# Shaping a Minibinder for the Flagellar FliJ Protein

The target is the flagellar FliJ protein from Gammaproteobacteria, with this sequence: MKASDPLNTLIDQSRKARDAAGRLLAEEQRGGETTAAQLKTLQEYRREYCQRLQEAMARGISSAALDDYNRFIRSLDGAIARAQAALDQQQERIAASRDHWRQRQRQLSSYNTLVARRTERERQQEQRRERLQSDEITQNILARRQSAEEPSLV

The starting binder, a 67-residue minibinder, has this sequence: VPLSPPDFLRALAAFLRYRSTGDRDDDPDTDDDTEPVADMVIEGSGLSPDEFARLAMRLLRPFLDDD

Predicted starting complex, target first:
Amino acid sequence: MKASDPLNTLIDQSRKARDAAGRLLAEEQRGGETTAAQLKTLQEYRREYCQRLQEAMARGISSAALDDYNRFIRSLDGAIARAQAALDQQQERIAASRDHWRQRQRQLSSYNTLVARRTERERQQEQRRERLQSDEITQNILARRQSAEEPSLV
Amino acid sequence: VPLSPPDFLRALAAFLRYRSTGDRDDDPDTDDDTEPVADMVIEGSGLSPDEFARLAMRLLRPFLDDD
């Protein structure tokens, strides 16, 4: 019967919203990891081809071959620049998605705190009711003892 | 995983041939990371596909002599 409790409904909706935000964050993080790996690979290729150009220059290289190396390295630099820009944009989206997830987590924690406080108040009220009932029983026992011990007056 | 320089050039040349014909039945067995990287390099070149293919072949030729 707690499914109709408005606070439990808010907790369920808040949990679903947090989980949806978490799935989006994870998806964006995977995209960022993929782009970062591609950037690393491009940077490694650039390093290798720059090294090969330096070696070729040390042995003597024609003007045409130098042009070919420079054009290819320029292509790598263009790819690197685009991958870096994509990664930067992805990292901004990841940060925003992480902040959104944190906001949903805080909202859920707030509702859980309210439930915990309501449950504790109900427990304390039940304990107070039990103490009053126990005190009433004790007073009735004492009143019966006083009646039984009271001399007949007659 | 990065390819060796001659293997990367071979992958670029094969990728360009595949794009121009569209009927390559035996595509290079490159891992999934190579095709997107190849695309980025080709687009970053500013060259037409034919110009880039000739550039890649000229750079690949010295490595073919080692094989």
């Amino acid at each position: 019967m707690k499914a109709s409790d408005p606070l439990n409904t808010l907790i369920d909706q808040s949990r679903k919203a947090r989980d949806a935000a978490g799935r989006l964050l994870a998806e964006e993080q995977r995209g960022g990891e993929t782009t970062a790996a591609q950037l690393k690979t491009l940077q490694e290729y650039r390093r290798e081809y720059c090294q090969r150009l330096q070696e070729a220059m040390a042995r003597g290289i024609s003007s045409a071959a130098l042009d070919d190396y420079n054009r290819f390295i320029r292509s790598l630099d263009g790819a690197i620049a685009r991958a870096q820009a994509a990664l930067d944009q992805q990292q901004e989206r990841i940060a925003a998605s992480r902040d959104h997830w944190r906001q949903r987590q805080r909202q859920l924690s707030s509702y859980n705190t309210l439930v915990a406080r309501r449950t504790e108040r109900e427990r304390q009220q039940e304990q107070r009711r039990e103490r009053l009932q126990s005190d009433e029983i004790t007073q009735n026992i004492l009143a019966r003892r006083q009646s039984a011990e009271e001399p007949s007056l007659v | 995983v990065p390819l060796s320089p001659p293997d990367f050039l071979r992958a670029l040349a094969a990728f360009l041939r595949y794009r121009s014909t569209g009927d390559r039945d035996d595509d290079p067995d490159t891992d999934d990371d190579t095709e997107p990287v190849a695309d980025m390099v080709i687009e970053g070149s500013g060259l037409s596909p034919d110009e880039f293919a000739r550039l890649a072949m000229r750079l690949l030729r010295p490595f073919l002599d080692d094989d």

None of what follows has been tested at the bench: the structures and the outcomes alike are model-based predictions.

## Three helices around F72

The first variant combined three substitutions in the binder: F8->H in helix 1, V41->F in helix 2 and L59->Y in helix 3. Together they were predicted to be strongly deleterious, and the starting design remained the current lead. F8 had packed against the target's Y45 and F72, V41 against S75 and L76, and L59 against D68, Y69 and F72. The model found no reliable placement for the variant, so its new contacts are unknown. More polar side chains at 8 and 59 may have suited these largely nonpolar surroundings poorly, but the three effects cannot be separated.

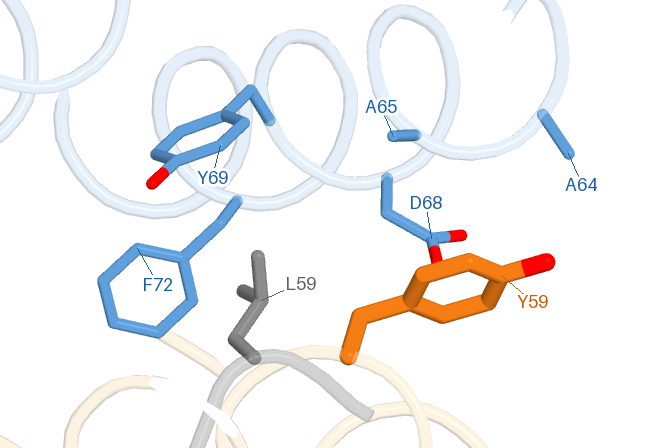
L59->Y, with the variant laid onto the earlier design's pose: old side chain gray, new one orange, and target residues A64, A65, D68, Y69 and F72 blue. In every panel, a dashed line is a polar contact in that particular model; the discussion ignores those that don't recur across predictions.

The next variant changed helix 2 of the binder at two positions, V41->L and G44->Y. It was computed to be unfavorable, and the current lead was kept. V41 had packed on the target's S75 and L76, while G44 had sat near R74, S75 and R82 with only slight contact. Again no dependable pose emerged. A bulky tyrosine in place of glycine may have been hard to accommodate, though the leucine could also have contributed.

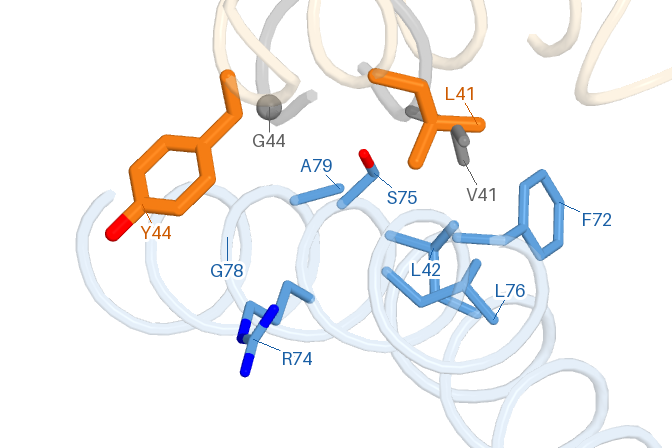
V41->L and G44->Y beside target residues L42, F72, R74, S75, L76, G78 and A79.

Another variant carried D29->G in a binder loop, with L55->D and L60->A in helix 3. It was predicted to destabilize the complex severely, so the lead did not change. Neither D29 nor L60 had held a steady contact with the target, whereas L55 had packed on D68, R71 and F72. The variant's own pose was unreliable. A charged aspartate was probably a poor substitute for leucine beside F72, although the other two substitutions were not tested apart.

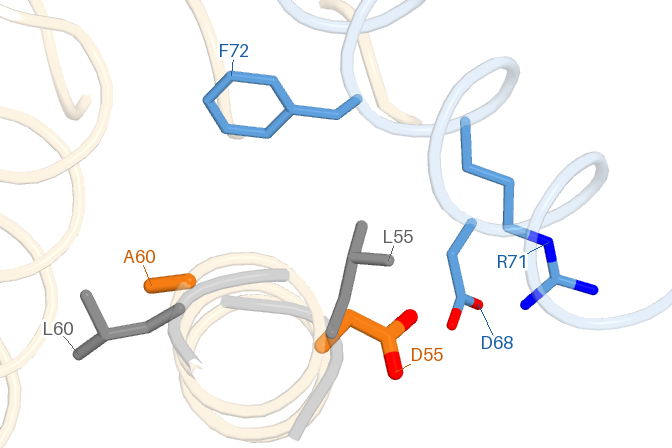
L55->D and L60->A, laid onto the earlier design's pose, with target residues D68, R71 and F72.

One substitution in each binder helix made up the next variant: L9->E, E43->L and R58->A. In silico it underperformed the current lead by a wide margin and was set aside. L9 had packed on the target's Y49 and F72, E43 had formed a salt bridge with R82, and R58 had formed one with D68. No trustworthy pose showed what replaced them. The set removed two charge pairs and put a charge in a nonpolar contact, a combination likely to be costly, but the shares are unknown.

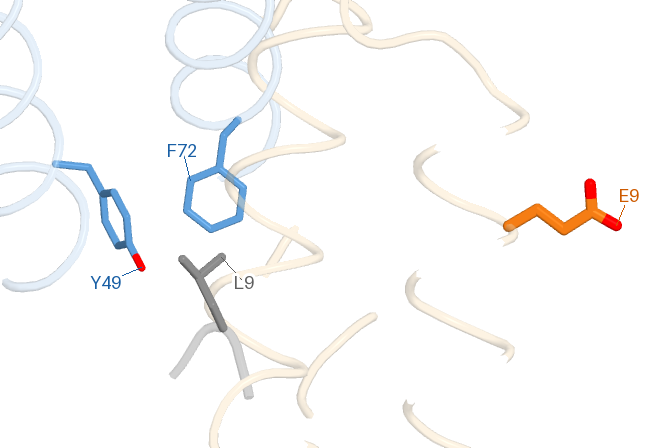
L9->E, laid onto the earlier design's pose, with target residues Y49 and F72.

## Helix 3 near A65

A single substitution followed, P62->I in helix 3 of the binder. Computed binding went up by a large margin, and this variant became the current lead. P62 had made no steady contact with the target; I62 packed on A65. Elsewhere, V37 gained contact with T41 and V41 with F72, while R58 came close to the like-charged R71. The added nonpolar contact at A65 probably helped, and since nothing else was changed, the gain belongs to this substitution.

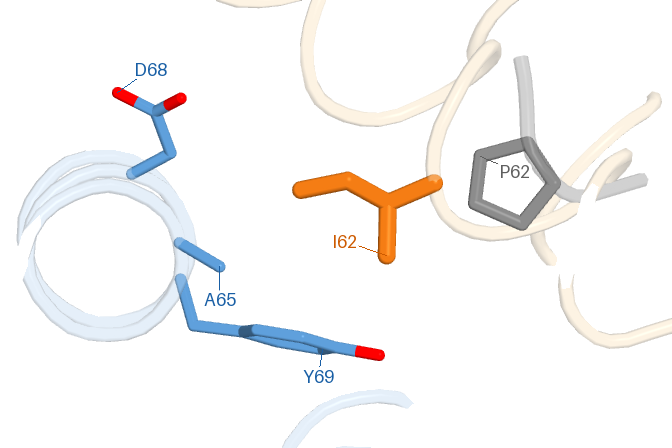
P62->I beside target residues A65, D68 and Y69.

## The Y45 and Y49 side

P2->D in the binder's first loop was paired with M40->S in helix 2. The pair was predicted to be strongly deleterious, leaving the lead as it was. P2 had packed on the target's T41, E44 and Y45, but D2 only grazed Y45. M40 had packed on Q38; S40 instead hydrogen-bonded to R82 through both its side chain and its backbone. L3 gained packing on Y45, while V37 lost it. The new hydrogen bonds apparently did not repay the lost nonpolar contact.

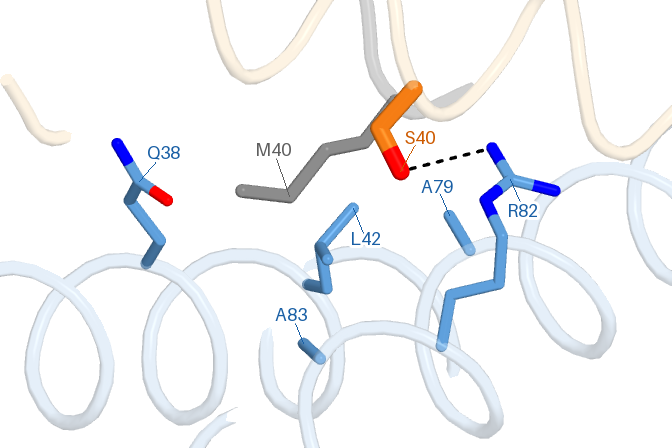
M40->S beside target residues Q38, L42, A79, R82 and A83.

The following variant joined L12->F in helix 1 to F63->M in helix 3. It was computed to be unfavorable, and the lead stayed in place. L12 had packed on the target's F72, which F12 touched only lightly. M63 kept the contacts of F63 with Y49, R52 and Y69. In helix 2, V37 lost T41 and Y45, and V41 lost F72. The larger ring at 12 may have fitted less well, but the pair leaves this unproven.

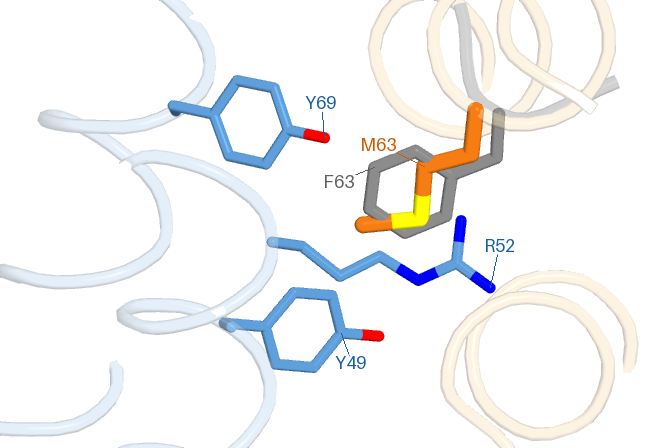
F63->M beside target residues Y49, R52 and Y69.

## The arginines R52 and R59

Two of the binder's acidic residues were then replaced, D33->H in helix 2 and D66->E in helix 3. The variant was predicted to be beneficial and became the current lead. D33 had lacked steady contact; H33 packed on the target's A37, Q38 and T41 and hydrogen-bonded to T41. D66 had formed a salt bridge with R59, and E66 bridged both R52 and R59 and hydrogen-bonded to Y69. L59 lost its contact with D68. Glutamate's extra length, with the same charge, may have helped it serve both arginines, but the improvement belongs to the pair.

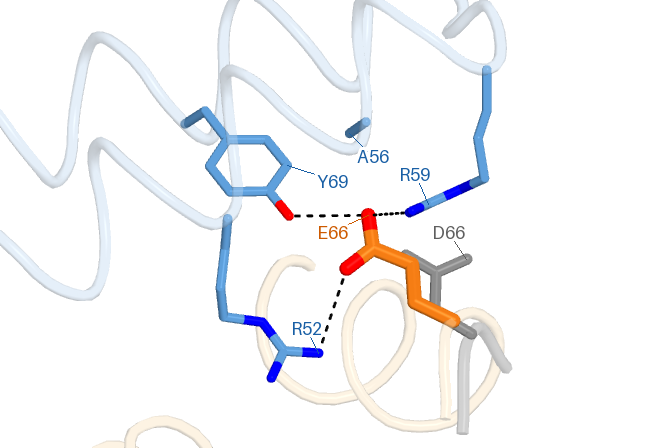
D66->E beside target residues R52, A56, R59 and Y69.

## Helix 3 along D68 and R71

E43->T in helix 2, L55->D in helix 3 and D67->I in the binder's last loop came next. Together they were predicted to destabilize the complex severely, and the lead was retained. E43 had packed on and paired with the target's R82, L55 had packed on D68, R71 and F72, and D67 had formed a salt bridge with R52. The variant had no reliable pose. Taking negative charges away from two arginines was probably harmful, though L55->D was changed at the same time.

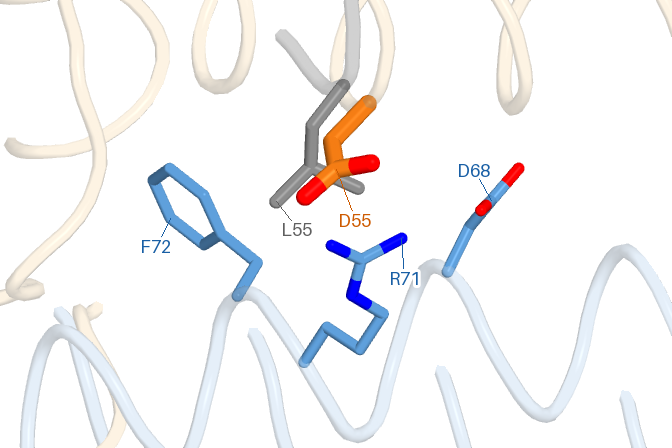
L55->D, laid onto the earlier design's pose, with target residues D68, R71 and F72.

L3->F in the first loop was combined with L55->I in helix 3. The variant underperformed the lead in silico and was not carried forward. F3 preserved the backbone hydrogen bond to the target's Y45. I55 still packed on D68 and R71 but no longer on F72. F52 gained S75, L59 lost Y49, and R58 moved out of the neighborhood of R71. Isoleucine's different shape may have cost the F72 contact, but the role of F3 was not isolated.

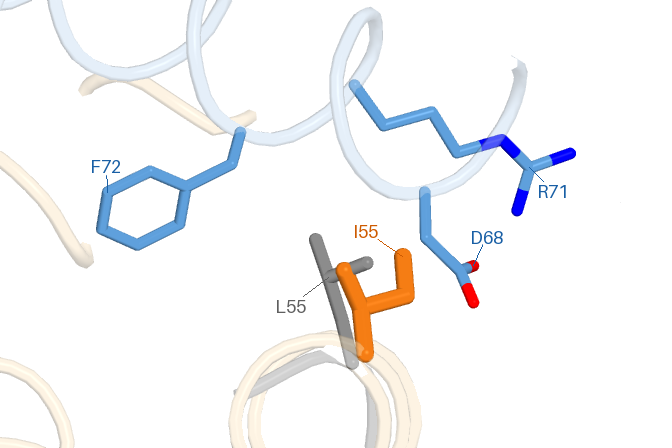
L55->I beside target residues D68, R71 and F72.

R58->F, in helix 3, was tried alone. It was computed to be strongly unfavorable, and the lead stood. R58 had packed on and formed a salt bridge with the target's D68, despite lying close to R71. F58 packed on A65 and D68, but could not pair with D68's charge, the likeliest reason for the loss. M40 gained a backbone hydrogen bond to R82, while P2 lost Y45, P5 lost R52 and F8 lost F72.

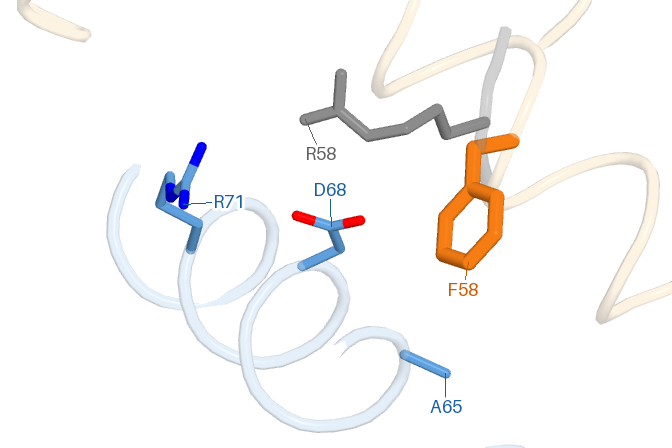
R58->F beside target residues A65, D68 and R71.

## Helix 1 and the end of helix 3

The next variant changed helix 1 twice, F8->M and L12->T, and helix 3 once, E66->W. Computed binding went down sharply, and the lead was unchanged. M8 and W66 held no steady contact with the target, and T12 packed on Y49 instead of F72. L9 and A13 gained Y45, and L16 gained E48, but P2 lost its packing on Y45, and the backbone hydrogen bonds from L3 to Y45 and P5 to Y49 disappeared. Weaker nonpolar contact with F72 plausibly contributed, but no single substitution can be blamed.

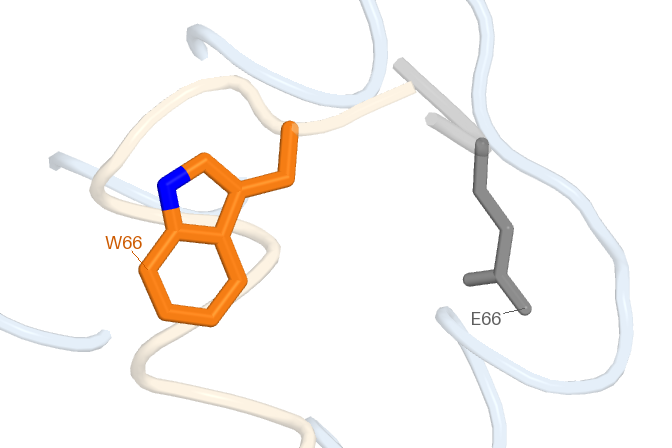
E66->W, with the old binder laid onto the new pose and no target residue close enough to be drawn.

## The first loop and helix 2

Three substitutions were then made together: L3->P in the first loop, P36->A in helix 2 and F63->L in helix 3. The variant was predicted to be beneficial and became the current lead. P3 kept the backbone hydrogen bond to the target's Y45. A36 packed on Q38, which P36 had only brushed. L63 still packed on Y49, R52 and Y69 but lost a backbone hydrogen bond to R52. M40 gained A83 and E43 a backbone hydrogen bond to R82, while P2 lost Y45 and P5 lost R52. These mixed changes do not show which substitution mattered most.

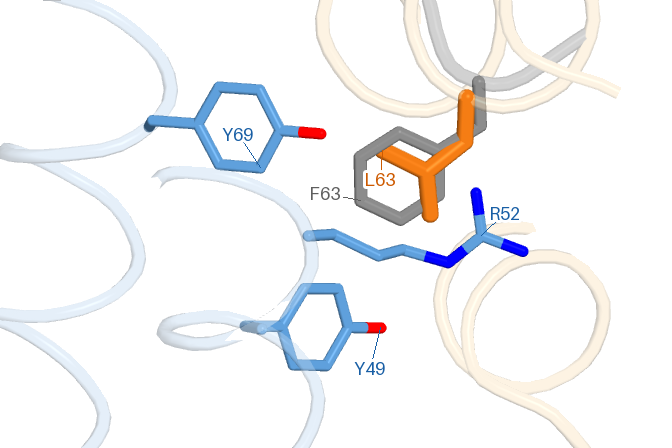
F63->L beside target residues Y49, R52 and Y69.

P3->L, which restored the earlier loop residue, was paired with V37->P in helix 2. The pair was predicted to be strongly deleterious, so the lead was kept. L3 retained the backbone hydrogen bond to the target's Y45. V37 had packed on Q38, T41, L42 and Y45, whereas P37 made only slight contact with L42. P2 lost T41, and H33 lost its packing on A37 and Q38. The smaller nonpolar contact at 37 is a likely cause, though not an isolated one.

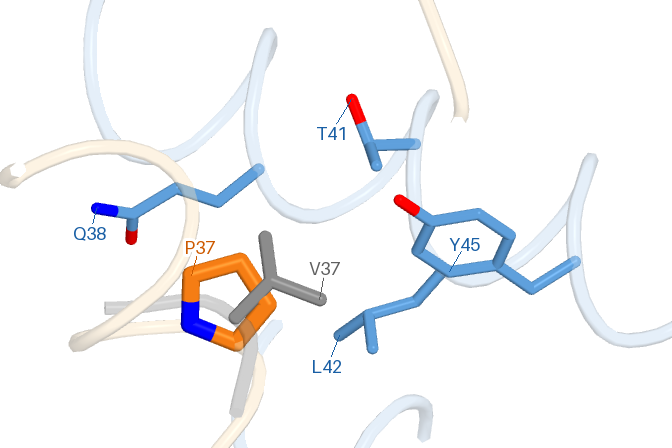
V37->P beside target residues Q38, T41, L42 and Y45.

## Helix 3 beside R71, and outlying positions

A14->E in helix 1 accompanied L55->D in helix 3. The variant was computed to be unfavorable, and the lead remained. Residue 14 met no target residue before or after. D55 formed a salt bridge with the target's R71 but also lay close to the like-charged D68, and it lost the leucine's packing on F72. I62 gained D68, while E43 lost its packing on and salt bridge with R82. The new charge pair apparently did not make up for these losses.

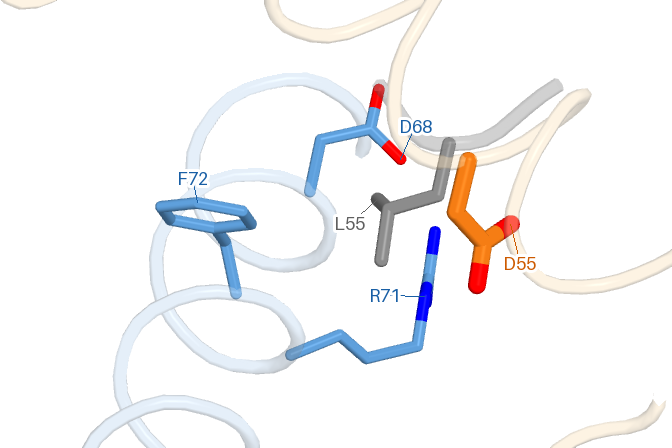
L55->D beside target residues D68, R71 and F72.

Helix 2 was changed next, with A38->F and M40->L. The variant was predicted to be neutral, and the lead was not replaced. Position 38 had no steady target contact with either residue. L40 kept Q38 and L42 but exchanged A83 for A79, a modest change that fits one nonpolar side chain replacing another. Nearby, P2 moved from T41 to Y45, P3 packed on Y45 but lost its backbone hydrogen bond there, and P5 exchanged E48 for R52.

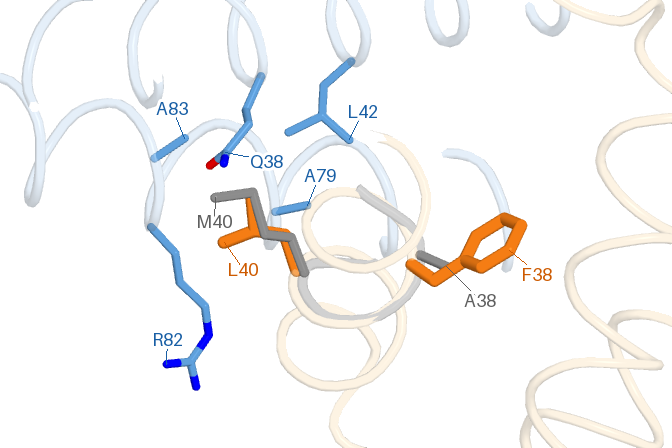
M40->L and A38->F beside target residues Q38, L42, A79, R82 and A83.

S20->E in helix 1 was combined with M57->E in helix 3. Predicted binding was essentially unchanged, and the lead was kept. Neither position touched the target steadily before or after, which fits the lack of effect.

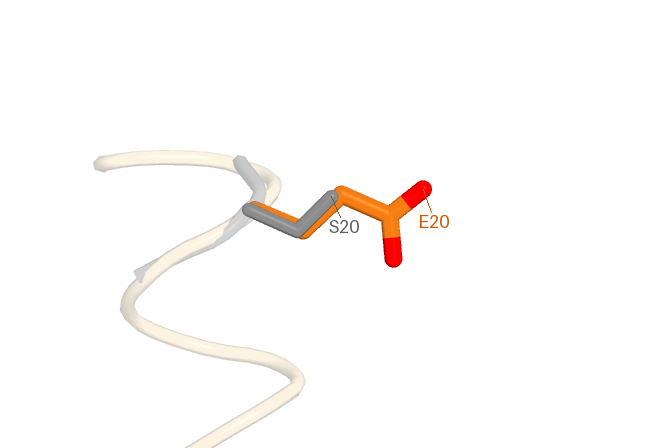
S20->E, with no target residue close enough to be drawn.

L9->A in helix 1 was joined to L55->D in helix 3. The pair was predicted to be deleterious and was not carried forward. L9 had packed on the target's Y49 and F72; A9 only skimmed Y49. D55 formed a salt bridge with R71 but gave up its packing on D68 and F72. P5 gained R52 and I62 gained D68. Loss of nonpolar contact at both positions probably outweighed these gains.

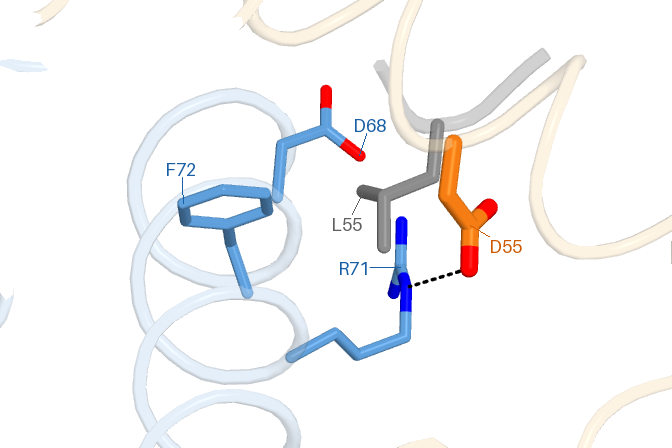
L55->D beside target residues D68, R71 and F72.

F52->L and E66->Y, both in helix 3, formed another variant. It was computed to be neutral, and the lead was unchanged. F52 had packed on the target's F72, while L52 only lightly met S75. Y66 replaced the salt bridges to R52 and R59 with packing on R59 and a hydrogen bond to the backbone of G60. P5 gained R52 and S45 gained S75, but V41 lost F72, S75 and L76. The contacts do not explain why so much change left the prediction level.

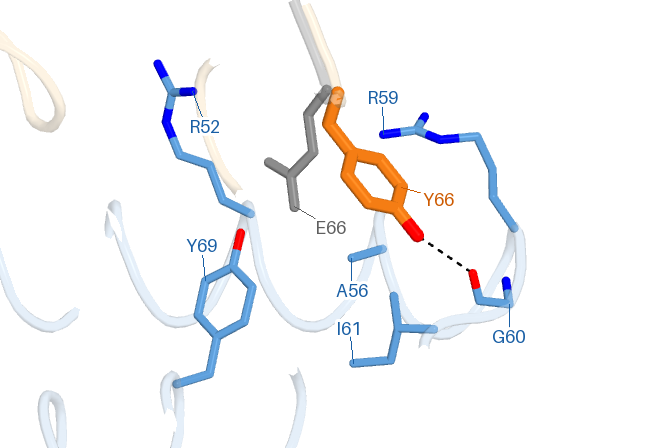
E66->Y beside target residues R52, A56, R59, G60, I61 and Y69.

The best design overall was the variant that brought in L3->P, P36->A and F63->L, on top of P62->I, D33->H and D66->E. It was predicted to be far better than the starting binder: VPPSPPDFLRALAAFLRYRSTGDRDDDPDTDDHTEAVADMVIEGSGLSPDEFARLAMRLLRILLDED

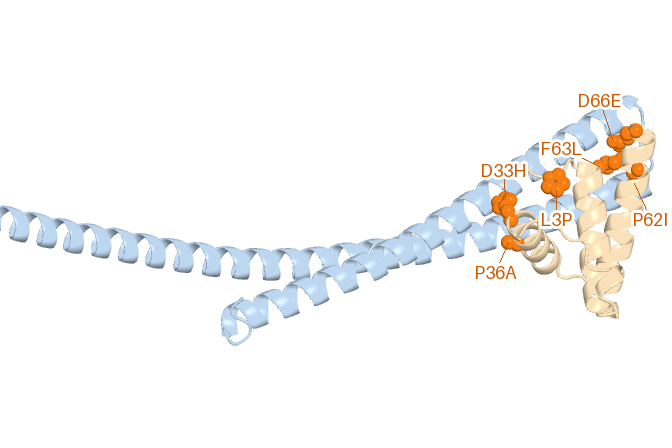
The whole final complex, target pale blue and binder pale orange, with side chains that differ from the start as orange spheres.

## What this target wants from a binder

The predictions favor a nonpolar core around the target's F72, built from F8, L9, L12, V41, L55 and L59 of the binder. L55 has the most consistent support: aspartate there accompanied a loss every time, even when it paired with R71. Isoleucine at 62 is the clearest gain, because it was tested alone.

Near Q38 and L42, the predictions favor nonpolar side chains at 37 and 40, where leucine served about as well as methionine.

Charge matters at the edges. R58 facing D68 is well supported by a substitution made alone. E43 facing R82 and D67 facing R52 look useful, but were changed only in company. E66 can serve R52 and R59, yet tyrosine was tolerated there alongside F52->L, so that charge may not be essential. H33 near T41 arrived with a gain that it shared with E66.

The predictions advise against placing acidic residues in the F72 contacts, removing the positive charge at 58, or putting proline at 37, the last with the caution that it was tested only in a pair. Positions without target contact, such as 20 and 57, appear to offer little leverage.